Biochemist: The site on TusA, a sulfurtransferase from Gammaproteobacteria, is a mostly helical surface where greasy side chains lie among charged and polar ones. How does a nanobody cover the former while satisfying the latter?

The target sequence is MTTHTLDARRLLCPMPVIKLQNLVKNCQSGDRIEITCTDPGTQQDIPMWCKIFKHEVSIVSENNSEWLFVIIVN

The starting nanobody is EVQLQASGGGLVQPGGSLRLSCAASGISFRFYAVSWYRQAPGKQREVVATIFATGSKVYQDSVEGRFTISRDMAKNTVYLQMNSLKPEDTAVYFCNALDVANLETDYWGQGTQVTVSS

Predicted structure:
Amino acid sequence: MTTHTLDARRLLCPMPVIKLQNLVKNCQSGDRIEITCTDPGTQQDIPMWCKIFKHEVSIVSENNSEWLFVIIVN
Amino acid sequence: EVQLQASGGGLVQPGGSLRLSCAASGISFRFYAVSWYRQAPGKQREVVATIFATGSKVYQDSVEGRFTISRDMAKNTVYLQMNSLKPEDTAVYFCNALDVANLETDYWGQGTQVTVSS
Repeated sequence: MTTHTLDARRLLCPMPVIKLQNLVKNCQSGDRIEITCTDPGTQQDIPMWCKIFKHEVSIVSENNSEWLFVIIVN
Repeated sequence: EVQLQASGGGLVQPGGSLRLSCAASGISFRFYAVSWYRQAPGKQREVVATIFATGSKVYQDSVEGRFTISRDMAKNTVYLQMNSLKPEDTAVYFCNALDVANLETDYWGQGTQVTVSS
């Protein structure tokens, strides 16, 4: 298991999802991704994208309009 | 009853274009992420393009720049415009609608065959 971090703060949808998609290409199954976002649209788009690609996802913190998502790569 | 009807497939030469349609009844695409999948013989089904309920669009690398996903909310229809088609795009194409309010609920359309050959 490798942990990757991705700072997607101040990016508008779809850019956080695009960056996540590109990062996942360099990941192996079971890798952990921690992505930080500020666009409220990511609360819908990130979980939807993860479901489509069968990754596990959780929102682990929500503070000052920042959301941290933890994703386990399928 | 929810139904997704995919259509628009056919036989084209390399470099040609096709437009796929996925029309829905029983749901409104306003509340769904809609994806086009494709499956070539002997291969696993793969996601080609997604339009989120927010309107955001993402594409598989191999089709970016050539394919465009769009929707017409008045017709409750999602399209896939496929340009600069290549033999490797040959597959059965399916549409899928995933509920934004319940990520365990999705619906599948029947496939439409796309064949790109000389």

Structural biologist: Every structure and change in binding we discuss is a prediction, not a measurement. Numbering runs sequentially along each chain, without an antibody scheme. Each mutant is built on and compared with the best design so far, the reference.

Biochemist: Does Val100Ala, in the nanobody's CDR3, bring about stronger binding?

Structural biologist: No, predicted binding matches the reference, so valine stays. Alanine still reaches the target's Gln44 and Met48, and the binder's Ala33 gains contact with Met48. Valine's extra methyl groups seem to contribute little.

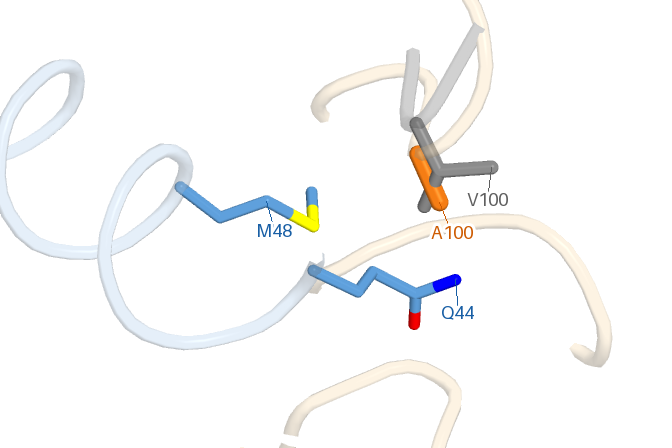
Val100Ala beside target Gln44 and Met48, with the old side chain gray, the new one orange and target residues blue. The close-ups each come from a single predicted structure, whose polar contacts are dashed; some don't hold up in repeat predictions, and the text doesn't count them.

Biochemist: Is Ser56Thr, in CDR2, an improvement or a regression?

Structural biologist: A predicted regression. Serine rests against the target's Pro14 and hydrogen-bonds to its Asp45. Threonine keeps only the proline contact, while the binder's Phe52 loses Asp45 and its Val58 loses Val17. The added methyl probably disturbs a close fit.

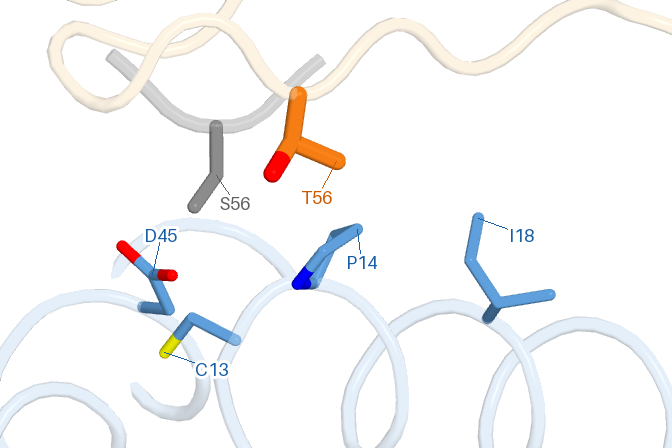
Ser56Thr with target Cys13, Pro14, Ile18 and Asp45.

Biochemist: Does Ser35Arg, in CDR1, compromise recognition?

Structural biologist: Yes, predicted recognition suffers severely. Serine only grazes the target's Ile52, and the arginine mutant cannot be placed reliably. A long, charged side chain may not fit beside that hydrophobic residue.

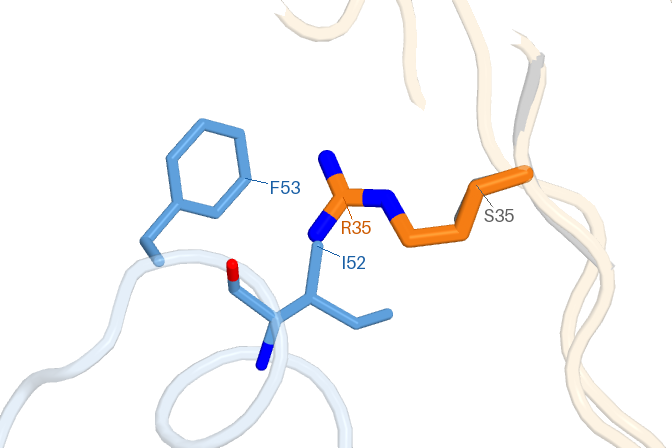
Ser35Arg laid onto the earlier design's pose, near target Ile52 and Phe53.

Biochemist: How should Tyr59Ser/Glu104Thr be ranked?

Structural biologist: Below the reference, in the prediction. CDR2 position 59 keeps its backbone hydrogen bond to the target's Gln21. In CDR3, threonine gives up Glu104's salt bridge to target Lys51, and neighboring Leu103 trades packing against that lysine for a backbone hydrogen bond. The lost charge pair is a plausible cause, but neither substitution is isolated.

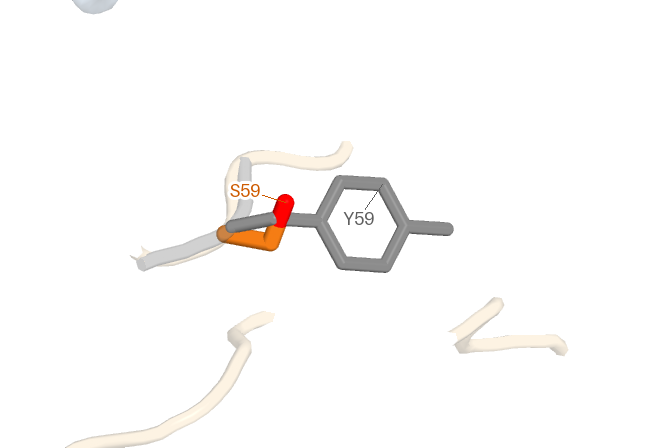
Tyr59Ser, with no target residue close enough to be drawn.

Biochemist: Does Thr54Gln, in CDR2, strengthen binding?

Structural biologist: No, modelled binding weakens sharply. Threonine lies against the target's Asp45 and hydrogen-bonds to it. Glutamine can donate hydrogen bonds too, but perhaps reaches too far; without a trustworthy model of the complex, that remains a guess.

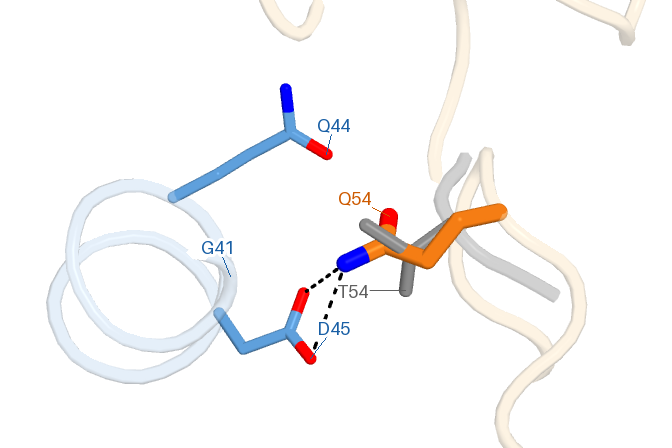
Thr54Gln with target Gly41, Gln44 and Asp45.

Biochemist: Is Val58Ile, also in CDR2, a gain or a loss?

Structural biologist: A predicted gain, and it becomes the reference. Valine touches the target's Val17, whereas isoleucine also reaches Ile18. One more carbon on the same branched shape presumably covers more of this hydrophobic patch.

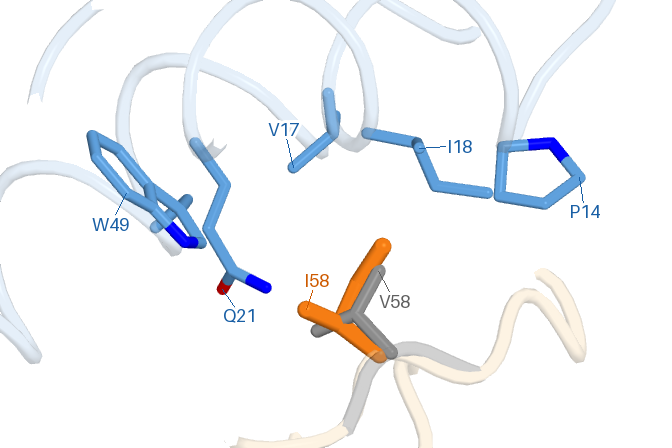
Val58Ile with target Pro14, Val17, Ile18, Gln21 and Trp49.

Biochemist: Does Phe52Tyr/Tyr59Lys, both in CDR2, compromise recognition?

Structural biologist: Yes, the predicted loss is large. Tyrosine keeps phenylalanine's contacts with target Asp45, Met48 and Trp49 and adds Ile52, while lysine preserves the backbone bond to Gln21. The binder's Ala33 and Gln60 pick up Met48 and Phe53 respectively, though its Ile58 loses Ile18. These contacts do not explain such a drop, and this pair alone cannot assign the blame.

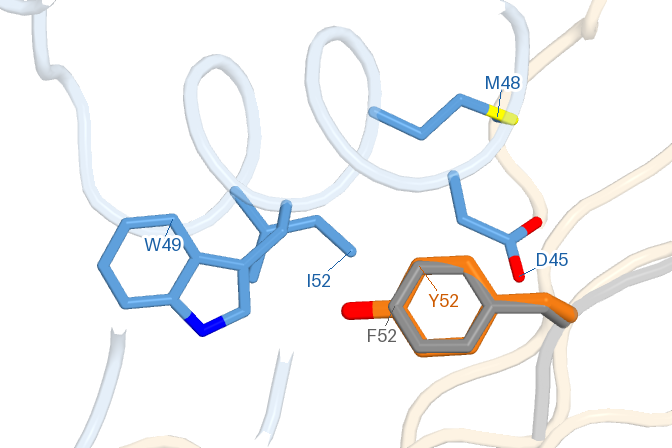
Phe52Tyr with target Asp45, Met48, Trp49 and Ile52.

Biochemist: Where does Leu103Met, in CDR3, rank?

Structural biologist: Above the reference in predicted binding, so it is carried forward with Ile58. Both side chains lie against the target's Pro47, Met48 and Lys51. With the partners unchanged the cause is unclear, though flexible, unbranched methionine may settle over them more snugly.

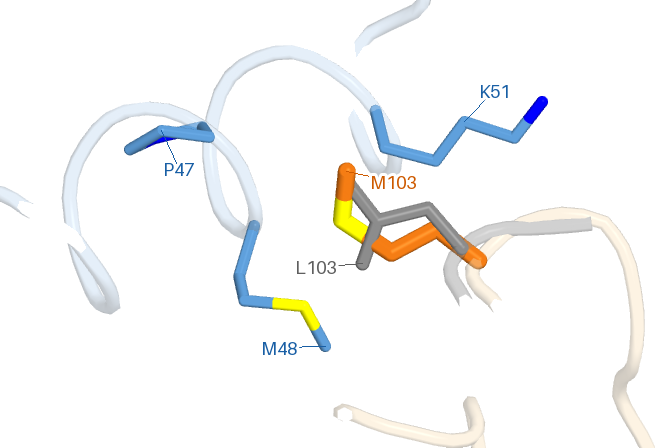
Leu103Met with target Pro47, Met48 and Lys51.

Biochemist: Does Thr54Asn bring about stronger binding?

Structural biologist: No, binding is predicted to be much weaker. Asparagine still hydrogen-bonds to the target's Asp45, but loses threonine's packing against Gln44 and Asp45, and the binder's Ser56 loses its own bond to Asp45. Taken with the glutamine mutant, this suggests that shape matters here as well as a donor group.

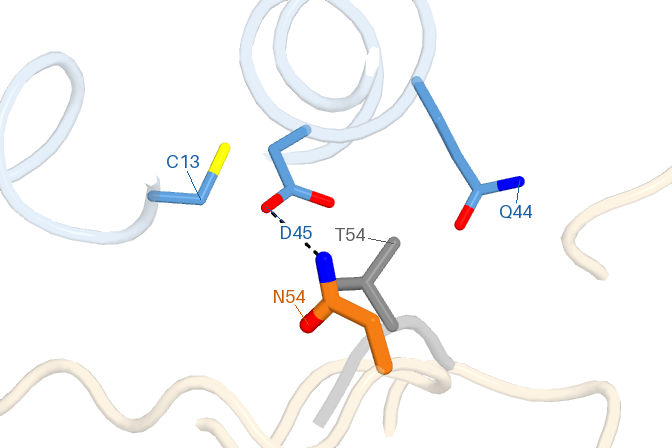
Thr54Asn with target Cys13, Gln44 and Asp45.

Biochemist: Is Ser56His an improvement or a regression?

Structural biologist: A large regression, as computed. Histidine touches the target's Cys13 as well as Pro14, but forfeits serine's hydrogen bond to Asp45, and the binder's Thr54 no longer nestles against Gln44 and Asp45. As with threonine, extra bulk appears to unsettle the loop around the aspartate.

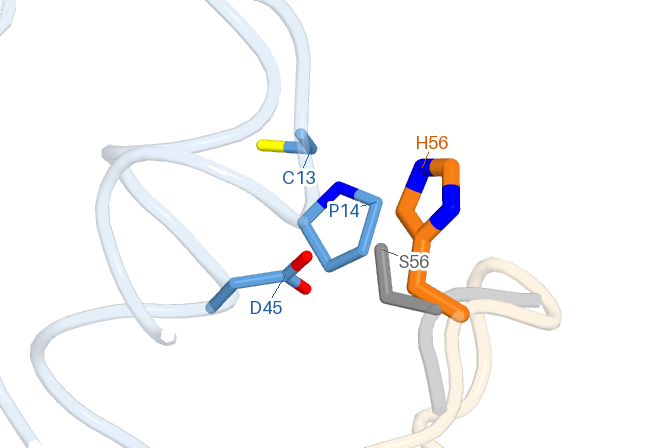
Ser56His with target Cys13, Pro14 and Asp45.

Biochemist: Does Lys57Leu, next along CDR2, harm recognition?

Structural biologist: No, predicted recognition is essentially unaffected, and lysine is retained. Either residue merely brushes the target's Pro14, which probably explains why exchanging a charge for a hydrocarbon matters so little.

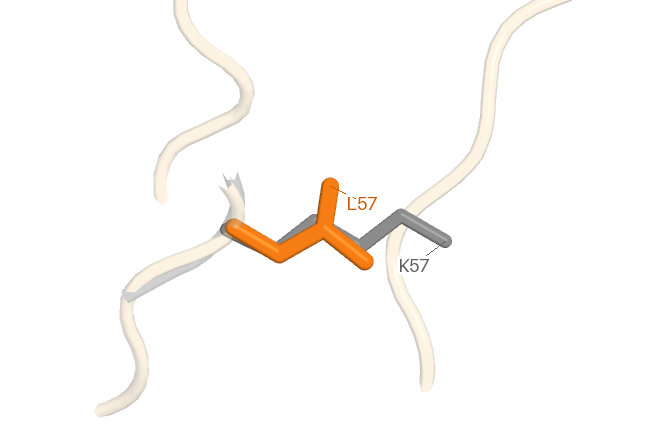
Lys57Leu, with no target residue near enough to be shown.

Biochemist: How should Ala33Tyr, in CDR1, be ranked?

Structural biologist: Far below the reference, by prediction. Alanine sits at the fringe of target Met48 and Ile52. Tyrosine presses against Gln44 and Met48 and hydrogen-bonds to Asp45 and to the backbone of Gln44 and Asp45. However, the binder's Phe52 leaves Trp49 for Cys13, Pro14 and Val17, and its Thr54 loses the Gln44 contact and the Asp45 bond. The ring seems to win its contacts by displacing better ones.

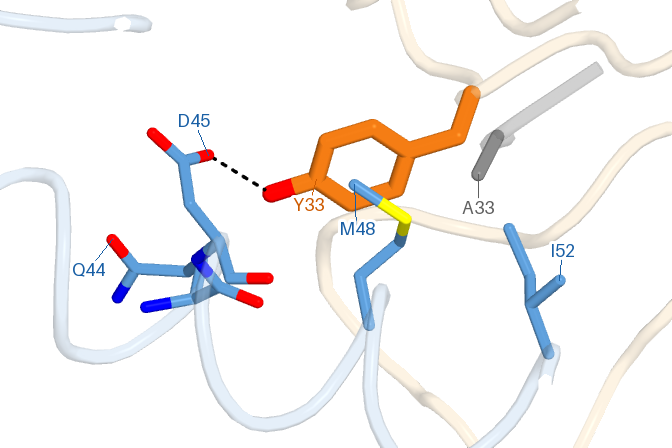
Ala33Tyr with target Gln44, Asp45, Met48 and Ile52.

Biochemist: Does Phe52Tyr on its own strengthen binding?

Structural biologist: No, predicted binding falls steeply, so this substitution could account for the earlier pair's result without Tyr59Lys. Tyrosine again adds target Ile52 to the contacts with Asp45, Met48 and Trp49. My inference is that its hydroxyl is costly to bury in largely hydrophobic surroundings.

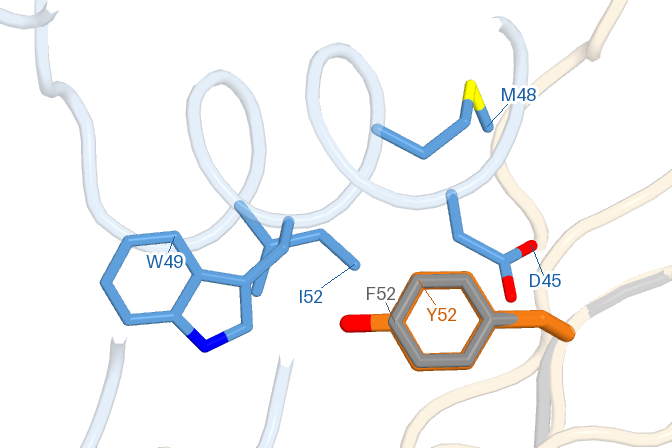
Phe52Tyr as a single substitution, with target Asp45, Met48, Trp49 and Ile52.

Biochemist: Is Phe52Met/Leu98Ile a step up or down?

Structural biologist: A step up in modelled binding, and both substitutions enter the reference. Methionine keeps phenylalanine's partners, target Asp45, Met48 and Trp49. In CDR3, isoleucine keeps leucine's contact with Met48 but not with Lys51. The binder's Ala33 gains Met48, while its Ile58 loses Ile18. A better nonpolar fit around Met48 is possible, but the contacts do not establish it, and neither substitution can take the credit alone.

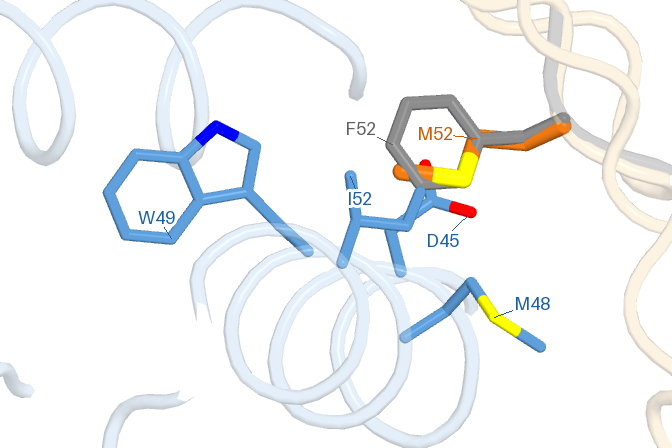
Phe52Met with target Asp45, Met48, Trp49 and Ile52.

Biochemist: Does Met52Arg compromise recognition?

Structural biologist: Yes, drastically in the prediction, and no dependable binding arrangement emerges. Arginine might in principle pair with target Asp45, but methionine also lies against Met48 and Trp49. As with tyrosine, a polar tip seems unwelcome there.

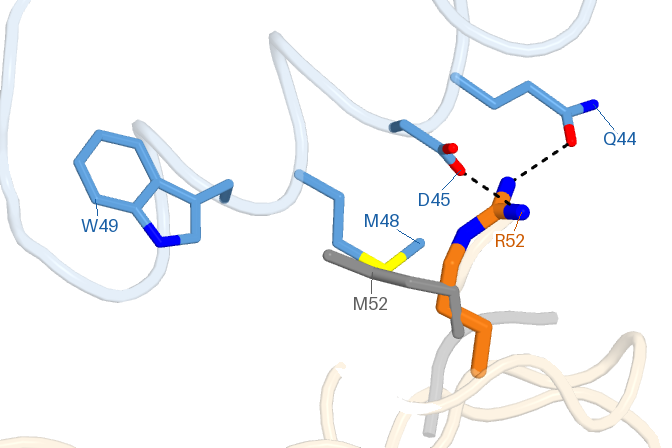
Met52Arg with target Gln44, Asp45, Met48 and Trp49.

Biochemist: How does Thr54Asp/Ser56Asp rank?

Structural biologist: Below the reference, as predicted binding weakens. Both hydroxyl bonds to the target's Asp45 disappear, as do Thr54's packing and its backbone hydrogen bond with Gln44. Asp56 touches Cys13 and Pro14, but both new carboxylates sit close to Asp45. Repulsion probably contributes, though the two effects cannot be separated.

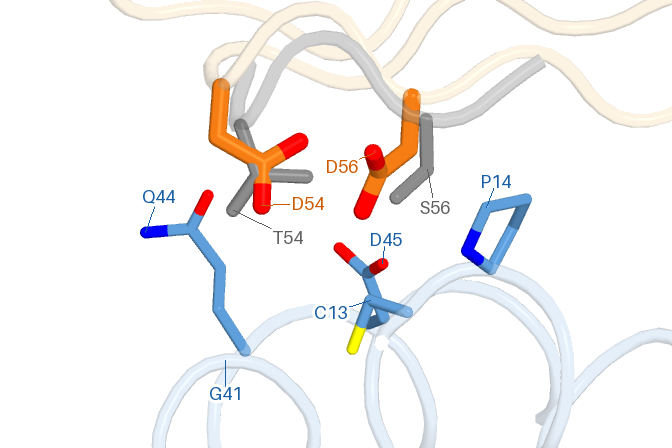
Thr54Asp/Ser56Asp with target Cys13, Pro14, Gly41, Gln44 and Asp45.

Biochemist: Which design is best overall?

Structural biologist: The one carrying Phe52Met/Val58Ile/Leu98Ile/Leu103Met. Its predicted binding is far better than the starting nanobody's, and its interface is modelled with confidence.

Its sequence is EVQLQASGGGLVQPGGSLRLSCAASGISFRFYAVSWYRQAPGKQREVVATIMATGSKIYQDSVEGRFTISRDMAKNTVYLQMNSLKPEDTAVYFCNAIDVANMETDYWGQGTQVTVSS

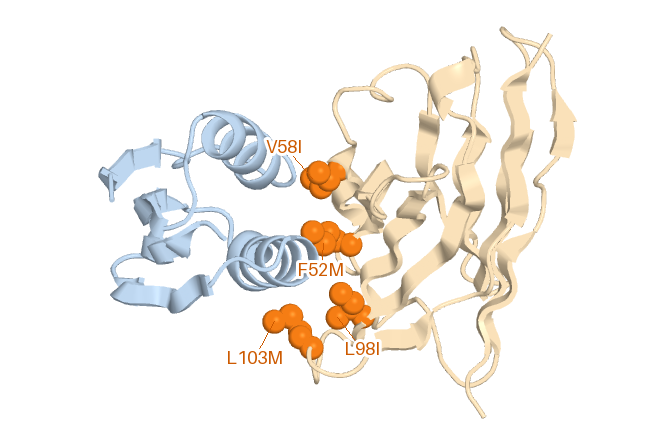
The whole final complex, with the target pale blue, the binder pale orange and side chains that differ from the start as orange spheres.

Biochemist: So what does this target want from a binder?

Structural biologist: The predictions favor well-fitted nonpolar side chains around the target's Met48, supplied by binder Met52, Ile98 and Met103, with a small Ala33 beside them. Ile58 covers target Val17, and framework Val47 covers target Ile52 and Phe53. The target's Asp45 is best served by the compact hydroxyl side chains of Thr54 and Ser56.

Binder Glu104 and Asp61 form salt bridges with target Lys51 and Lys25 respectively, and the backbone of Tyr59 bonds to Gln21, although Asp61 and Val47 are never varied. Binder positions 57 and 100 tolerate the substitutions tried.

The predictions argue against bulky residues at binder positions 33 and 35, polar or charged tips at 52, and amides, added bulk or negative charge at 54 and 56. They favor modest hydrophobic adjustments that leave the hydrogen bonds to Asp45 intact.